The target is a Photosystem II S4 domain protein from Halanaerobiales, possibly just one domain of it.

Target sequence: MFNKEKLLSHLDSKEASNVDKILDKAELALIDHKPTFTDFLNPRQLYIAKPVLAQIRDLKYLEYGGYNKAERKMLALVPDYYIPDMIDPPLTVLNITGQFKFQQVSHRDFLGAILGTGIKRKKVGDLVLYKKGCQAIIAEQIKDFIMLNLEQVHQIGVQVEEISTTELRIEPQRTKEIRDTVASLRLDSVASSGFSTSRSKMSKQIEKGSVKVNWKIVDDTSYMVDTDDILSIRGRGRVEIDEILGKSRRGRIKLRLKRYL

Starting nanobody: QVQLQESGGGLVQAGGSLRLSCAASGRTYLIKRMGWFRQAPGKEREFVAAISRSGGSTNYADSVKGRFTISRDNAKNTVYLQMNSLKPEDTAVYYCAASVGGGRLRFWVYWGQGTQVTVSS

In silico complex, binder last:
């Protein structure tokens, strides 16, 4: 087995509590020699859990969100001899359609309607909006409940049917590569480059709490960023620190960023 | 589980050179970066150098820049630390480490047993 106290010692109490529940499922999977599954985890929960799970001997974890680039994913926790073909994640897709042509209906509206039936957020994955409605990735166990109880979204009557994940209408993700040179890996420096704004303006946004690093608010302009960090600003998208390419002769840092549009 | 095996440590005179090697085995697909840390007696473990899985990104502590070079052989899952112009203050136990993420310490979850490097004056 594994030492949960040691594995959790570097986490704050809320993060430790969330990962502790995941570790309970991992332990059960190793004891019973069969898969266990988490509910859908948000990107922050995944970011925190994965390096902890990587330390566990004989454990493998796999991520399932319905499509390759899904943000919300459940984890399959399995003995390390399992291969993907042996794992059937307990998720499905509900296609929610209605007469949305004449009214703008948002992601928030669809989510609110689903949660309004009494379903917990952790049972709901990504919502994929399209012109006829929404394809909602959900935990299998709530499929029949939603099909029975979800009658309208934003006062528009809906029909709900189960579809395959292969029918998901995933739009290609638009990205832009940015190559730049910065004096340091300070958040204000790197974020101003990635979001194409002045360092002064970026510093103000950071200080007022508008910027997240790895899905957590960071209000310290001098916070040091690193490879694979994700920077985000509500309404302005995301920037990933793809690679730190080295230093110039004057000690400035060359880097490659990926801007998600 | 990932296992990291260091080799190449030893005793060398100031100004001399050593080359450390670290071979990774096991679940190596989890590894995104490999690198070296060192710990002198009575001091905290400190970062020395790291290299990305692709080999396209390297990073060095200021104290070793220009003297140490990290490289890797992807076919062998092995990283090397070429240490030139060695100084007595480079004396430490050198640990190979592997990260399952970026450069943040919390992602460095696999560690070797360490190899002693001693630089005599």

The site spans a helical face from Tyr47 to Gln55, the segment through Tyr61, and an acidic stretch from Tyr223 to Asp229. All mutations are in the nanobody, numbered sequentially rather than by an antibody scheme. Every structure and effect on binding here comes from computation, not experiment.

## Candidate 1

Does binding rise after R27Y, V100L, R104Y and F107L?

Prediction: No, it falls compared with the starting design. No reliable pose emerges. Tyrosine cannot reproduce Arg104's salt bridge to the target's Asp229, a plausible cost, although three other contacting residues also change.

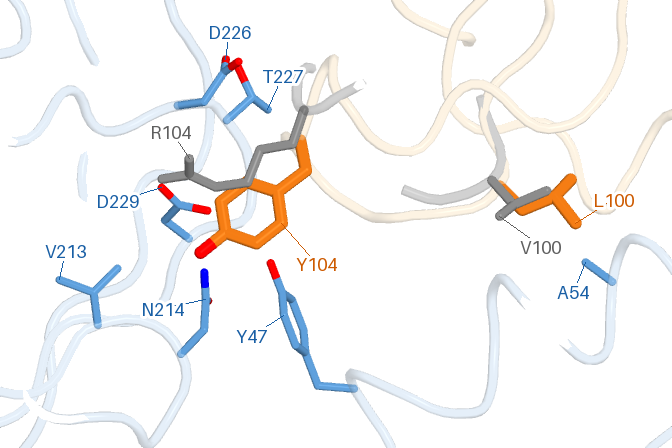
R104Y and V100L overlaid on the earlier pose near target Ala54 and Asp229, with old side chains gray, new ones orange and target residues blue. These views use one predicted model apiece and draw its polar contacts as dashes; some don't hold up in repeat predictions, and the text doesn't count them.

## Candidate 2

Does the K32H, S54N, T58N, R104V variant hold the target more tightly?

Prediction: Seemingly not; its grip loosens and its placement is uncertain. The first three positions only graze the target. Suspicion falls on losing CDR3's Arg104, which also hydrogen-bonds to the target's Tyr223 and Met224 backbone.

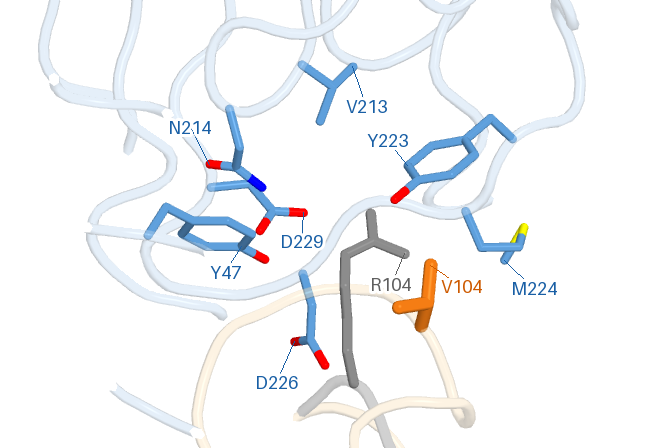
R104V near target Tyr223, Met224 and Asp229.

## Candidate 3

Do Y29F, K32R, G101L and Y110F improve, impair or maintain binding?

Prediction: They likely impair it. The model finds no convincing arrangement. Phenylalanine lacks the hydroxyl Tyr110 may use to bond with the target's Ala54 backbone, and leucine might crowd CDR3, but neither explanation is tested separately.

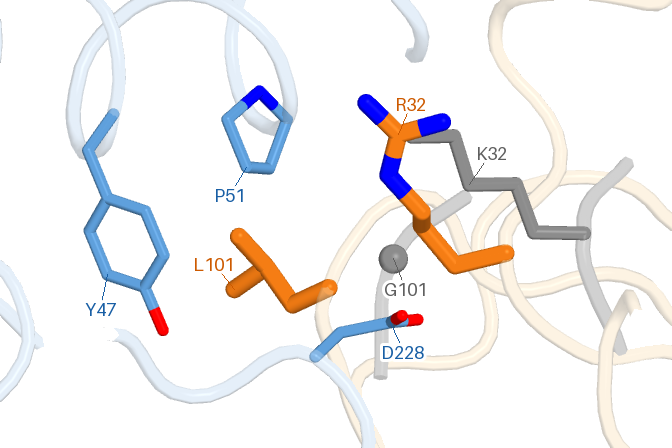
G101L and K32R near target Tyr47, Pro51 and Asp228.

## Candidate 4

Is binding higher after L30Y, R33K, G103Q and Y110H?

Prediction: Yes, it rises, making this the best design so far. In CDR1, Tyr30 packs against the target's Tyr61 and hydrogen-bonds to its backbone, where leucine made no lasting contact. Lys33 forms a salt bridge with target Asp228. Gln103 rests against target Asp226 and Thr227, which glycine only brushed, and its backbone bonds to Asp228.

These gains apparently outweigh the losses: His110 gives up the bond to target Ala54, and the nanobody's Ser57 and Arg106 shed some contacts. All four mutations carry forward.

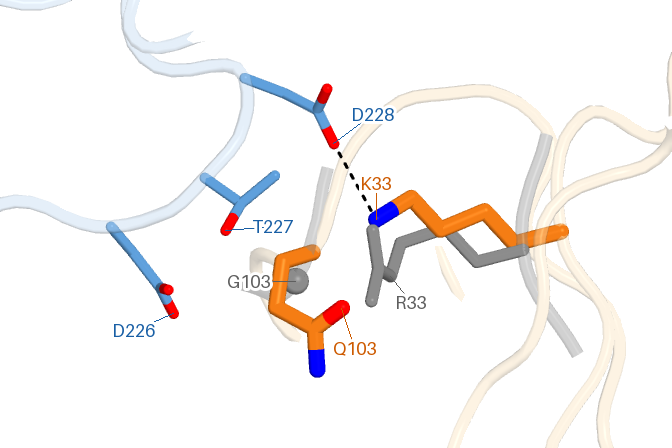
G103Q and R33K near target Asp226, Thr227 and Asp228.

## Candidate 5

Does the R27N, K33L, G56Q, F107L variant grip more firmly?

Prediction: Seemingly not; it loosens greatly, with no dependable pose. Neutral replacements cannot keep the salt bridges from Arg27 to target Asp80 and from Lys33 to target Asp228. Losing Phe107's ring may compound the damage.

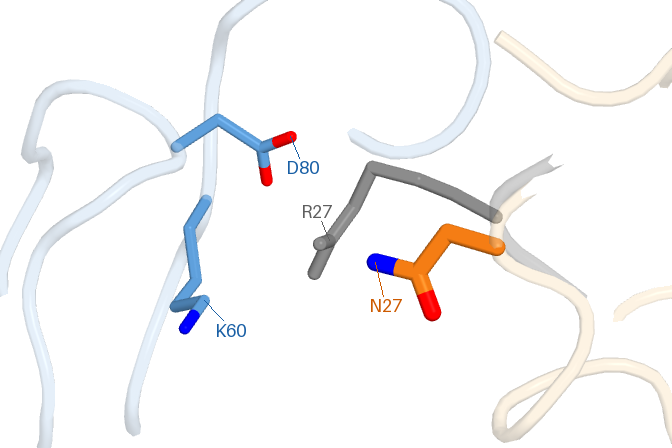
R27N overlaid on the earlier pose near target Lys60 and Asp80.

## Candidate 6

How do Y30R, Q103L, R104S and R106F affect binding?

Prediction: They likely impair it severely. Phe106 removes a positive charge near the target's Arg44, but the other mutations replace three hydrogen-bonding residues. With no trustworthy pose, any local benefit is hidden.

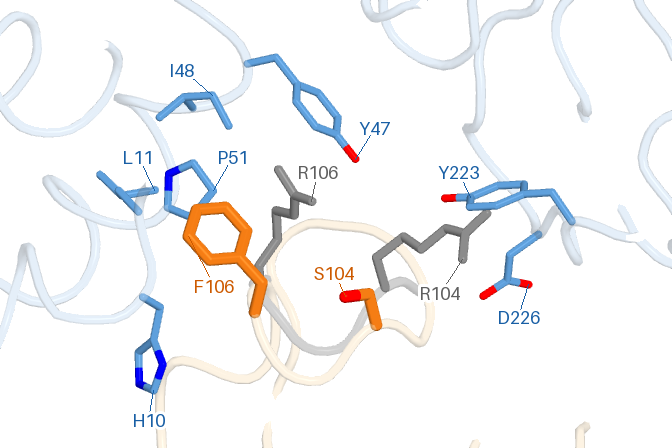
R106F and R104S near target Tyr47, Ile48 and Tyr223.

## Candidate 7

Does binding rise after G56L, G101L, R104Y and F107L?

Prediction: No, it falls sharply, and the docking is unresolved. Arg104's salt bridge goes, as does the ring that Phe107 lays against the target's Tyr47 and Pro51. Replacing two glycines may also restrict the loops.

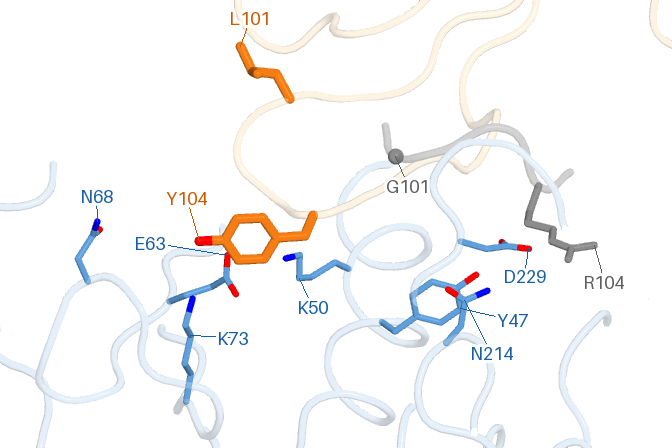
R104Y and G101L overlaid on the earlier pose near target Tyr47 and Asp229.

## Candidate 8

Does the Y30I, S57H, Q103E, F107Y variant hold on more tightly?

Prediction: Seemingly not; its hold is far weaker and no clear pose forms. Glu103 would bring negative charge beside the target's Asp226 and Asp228, inviting repulsion. Isoleucine also lacks the ring and hydroxyl that Tyr30 offers target Tyr61.

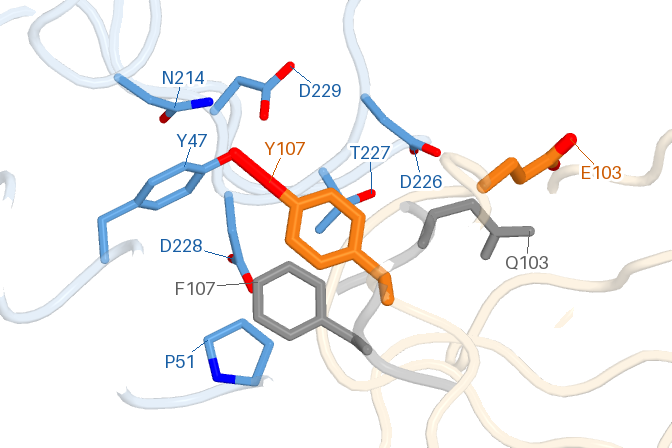
F107Y and Q103E near target Tyr47, Pro51, Asp226 and Asp228.

## Candidate 9

Do F107M and V109A improve, impair or maintain binding?

Prediction: They likely impair it greatly. Phe107 covers the target's Tyr47 and Pro51, while Val109 leans on its Gln55. Flexible methionine and small alanine may cover this helix poorly, though no reliable pose is available to show it.

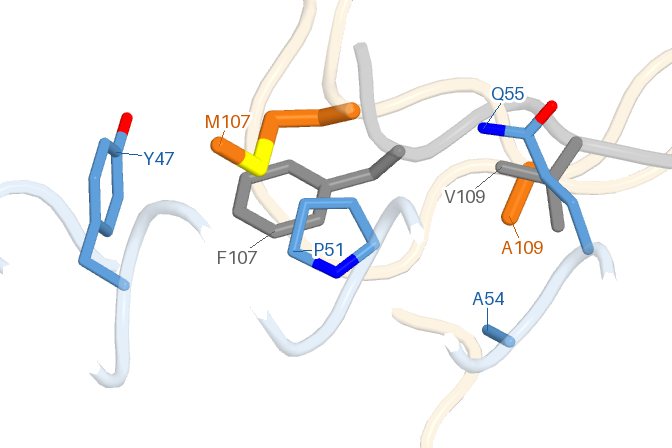
F107M and V109A near target Tyr47, Pro51 and Gln55.

## Candidate 10

Does binding increase with G56S and R104G?

Prediction: No, it drops steeply, leaving the placement uncertain. Gly56 merely skims the target's Glu243, whereas Arg104 engages its Tyr223, Met224 and Asp229. Removing arginine's side chain is the likelier cause, although serine could disturb CDR2.

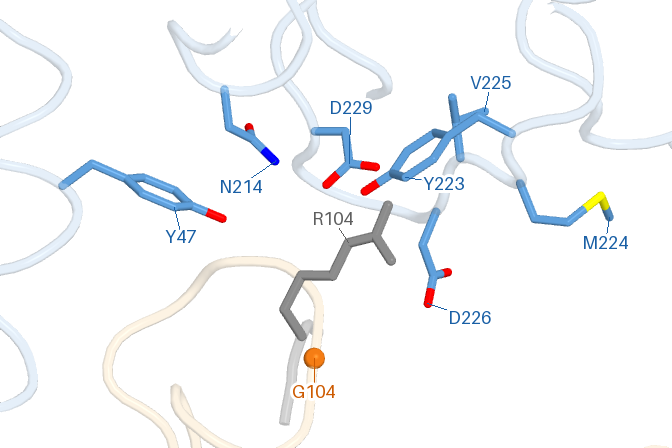
R104G overlaid on the earlier pose near target Tyr223, Met224 and Asp229.

## Candidate 11

Does the K33R, R106L variant take a firmer hold?

Prediction: Seemingly yes, and it becomes the best design so far, keeping both mutations. Arg33 preserves lysine's salt bridge to the target's Asp228. Arg106 sat near the like-charged target Arg44, while Leu106 packs against target Tyr47 and Pro51. Trading repulsion for hydrophobic contact plausibly explains the gain, though the mutations are not separated.

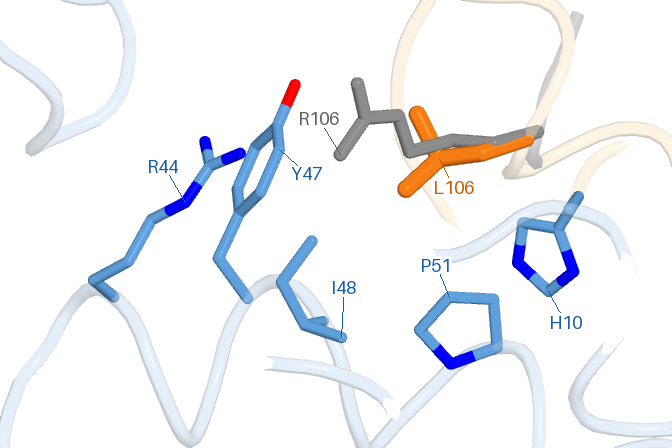
R106L near target Arg44, Tyr47 and Pro51.

## Candidate 12

What do Y30S, G56S, R104G and L106R do to binding?

Prediction: They likely impair it heavily, and no credible pose remains. Tyr30's ring and Arg104's side chain disappear, while positive charge returns near the target's Arg44. Three regions of the interface probably suffer at once.

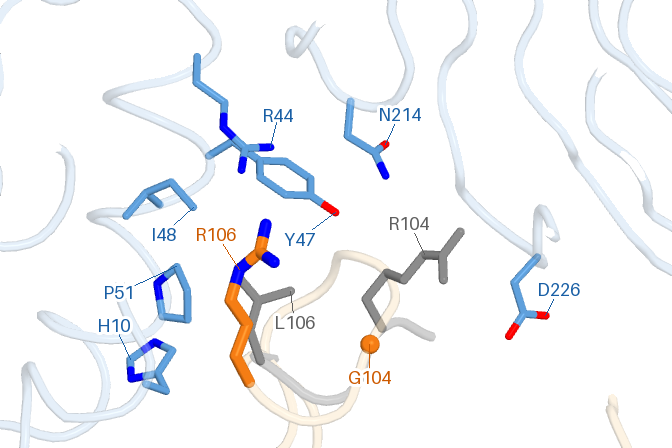
R104G and L106R overlaid on the earlier pose near target Arg44, Tyr47 and Asp226.

## Candidate 13

Does binding rise after N59H and F107V?

Prediction: No, it falls a long way, without a settled pose. Valine may be too short to span the target's Tyr47 and Pro51 as phenylalanine does. Histidine could also disrupt the hydrogen bond from CDR2's Asn59 to target Thr227.

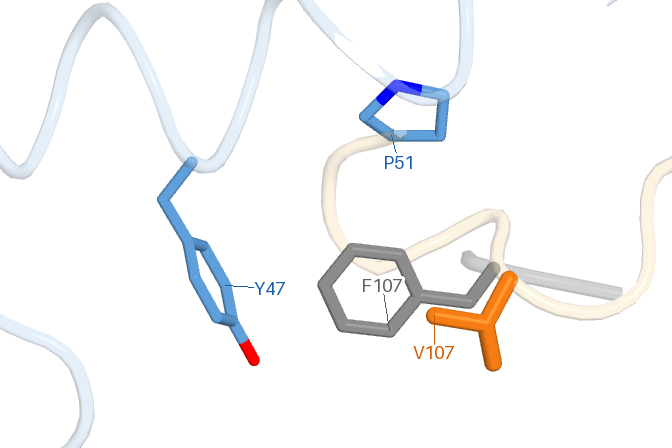
F107V overlaid on the earlier pose near target Tyr47 and Pro51.

## Candidate 14

Does the Y30L, Q103G, R104L, H110Y variant bind more tightly?

Prediction: Seemingly not; its grip slackens greatly and its position is unclear. Three mutations restore starting residues, giving up Tyr30 and Gln103, which lie against target Tyr61 and Thr227. The fourth puts leucine where Arg104 supplied charge and hydrogen bonds.

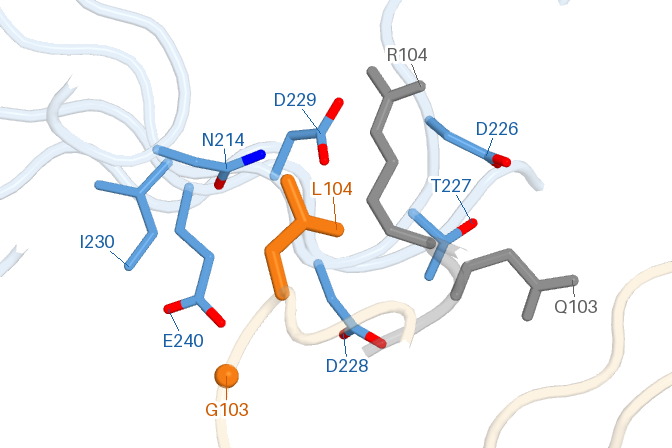
R104L and Q103G near target Asp226, Thr227 and Asp229.

## Candidate 15

Do Y30L and Q103G alone improve, impair or maintain binding?

Prediction: They likely impair it greatly, even with Arg104 present. Leu30 only brushes the target's Ala54 and Tyr61, and Gly103 scarcely meets its Asp226 and Thr227. The pose shifts, and the nanobody's Arg27 loses a bond to the target's Ile56 backbone. Tyr30 and Gln103 thus matter as a pair, though their individual shares are unknown.

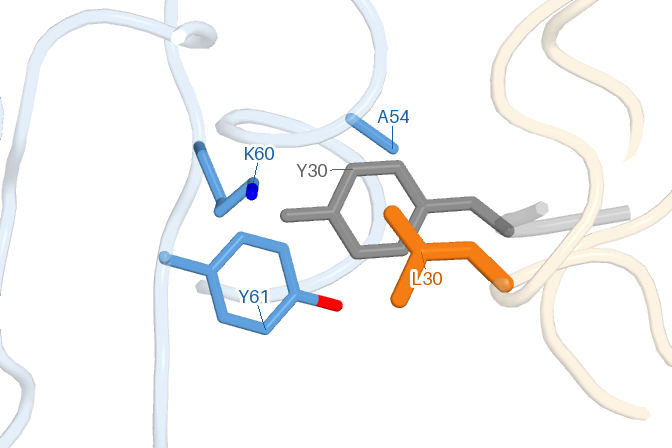
Y30L near target Ala54, Lys60 and Tyr61.

## Candidate 16

Does binding go up with R27K and H110Y?

Prediction: Yes, it rises, and both mutations are kept. Lys27 exchanges arginine's hydrogen bonds to the target's Ile56 and Leu59 backbone for packing and a salt bridge with its Asp80. Tyr110 packs against target Ala54 and bonds to its backbone, where histidine made only glancing contact. Either change could drive the gain.

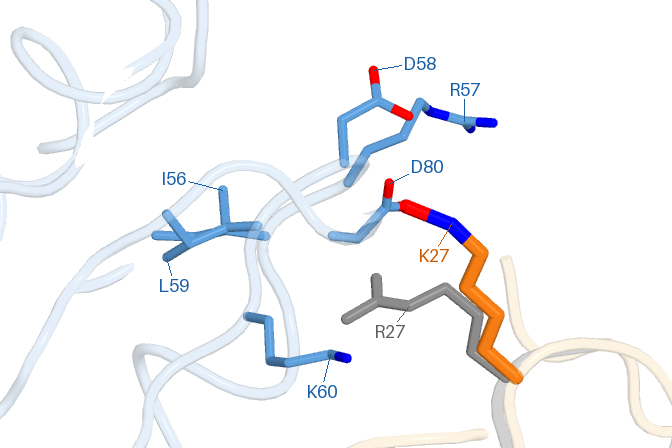
R27K near target Ile56, Leu59 and Asp80.

## What the target wants

Candidate 16 is the best design overall, with a confidently modelled interface and far better predicted binding than the start. Its net mutations are R27K, L30Y, G103Q and R106L.

Final sequence: QVQLQESGGGLVQAGGSLRLSCAASGKTYYIKRMGWFRQAPGKEREFVAAISRSGGSTNYADSVKGRFTISRDNAKNTVYLQMNSLKPEDTAVYYCAASVGGQRLLFWVYWGQGTQVTVSS

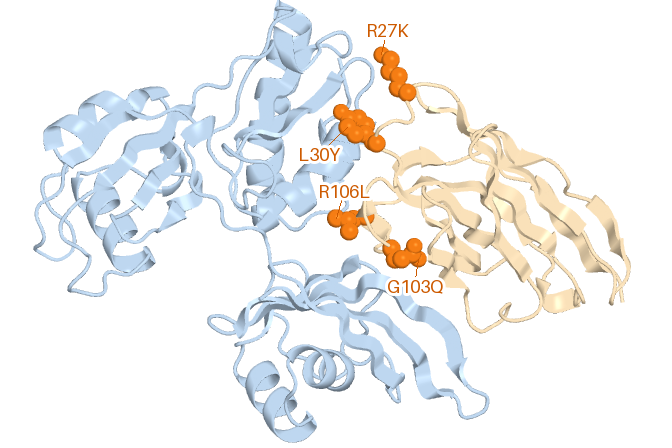
The final complex, with the target pale blue, the nanobody pale orange and side chains that differ from the start as orange spheres.

The predictions favor positive side chains facing the target's acids: Arg104 at Asp229, arginine or lysine at position 33 for Asp228, and Lys27 at Asp80. They favor hydrophobic cover from the nanobody's Val100, Leu106, Phe107 and Val109 along the helix bearing Tyr47 and Pro51. Tyrosines at 30 and 110 combine packing with hydrogen bonds to the backbone of target Tyr61 and Ala54, while neutral, polar Gln103 fits against target Asp226 and Thr227.

They disfavor removing Tyr30 and Gln103 together, and suggest avoiding positive charge at 106 or negative charge at 103. Every candidate that replaces Arg104 or Phe107 is predicted to bind worse, so both are worth preserving, although neither is ever mutated alone.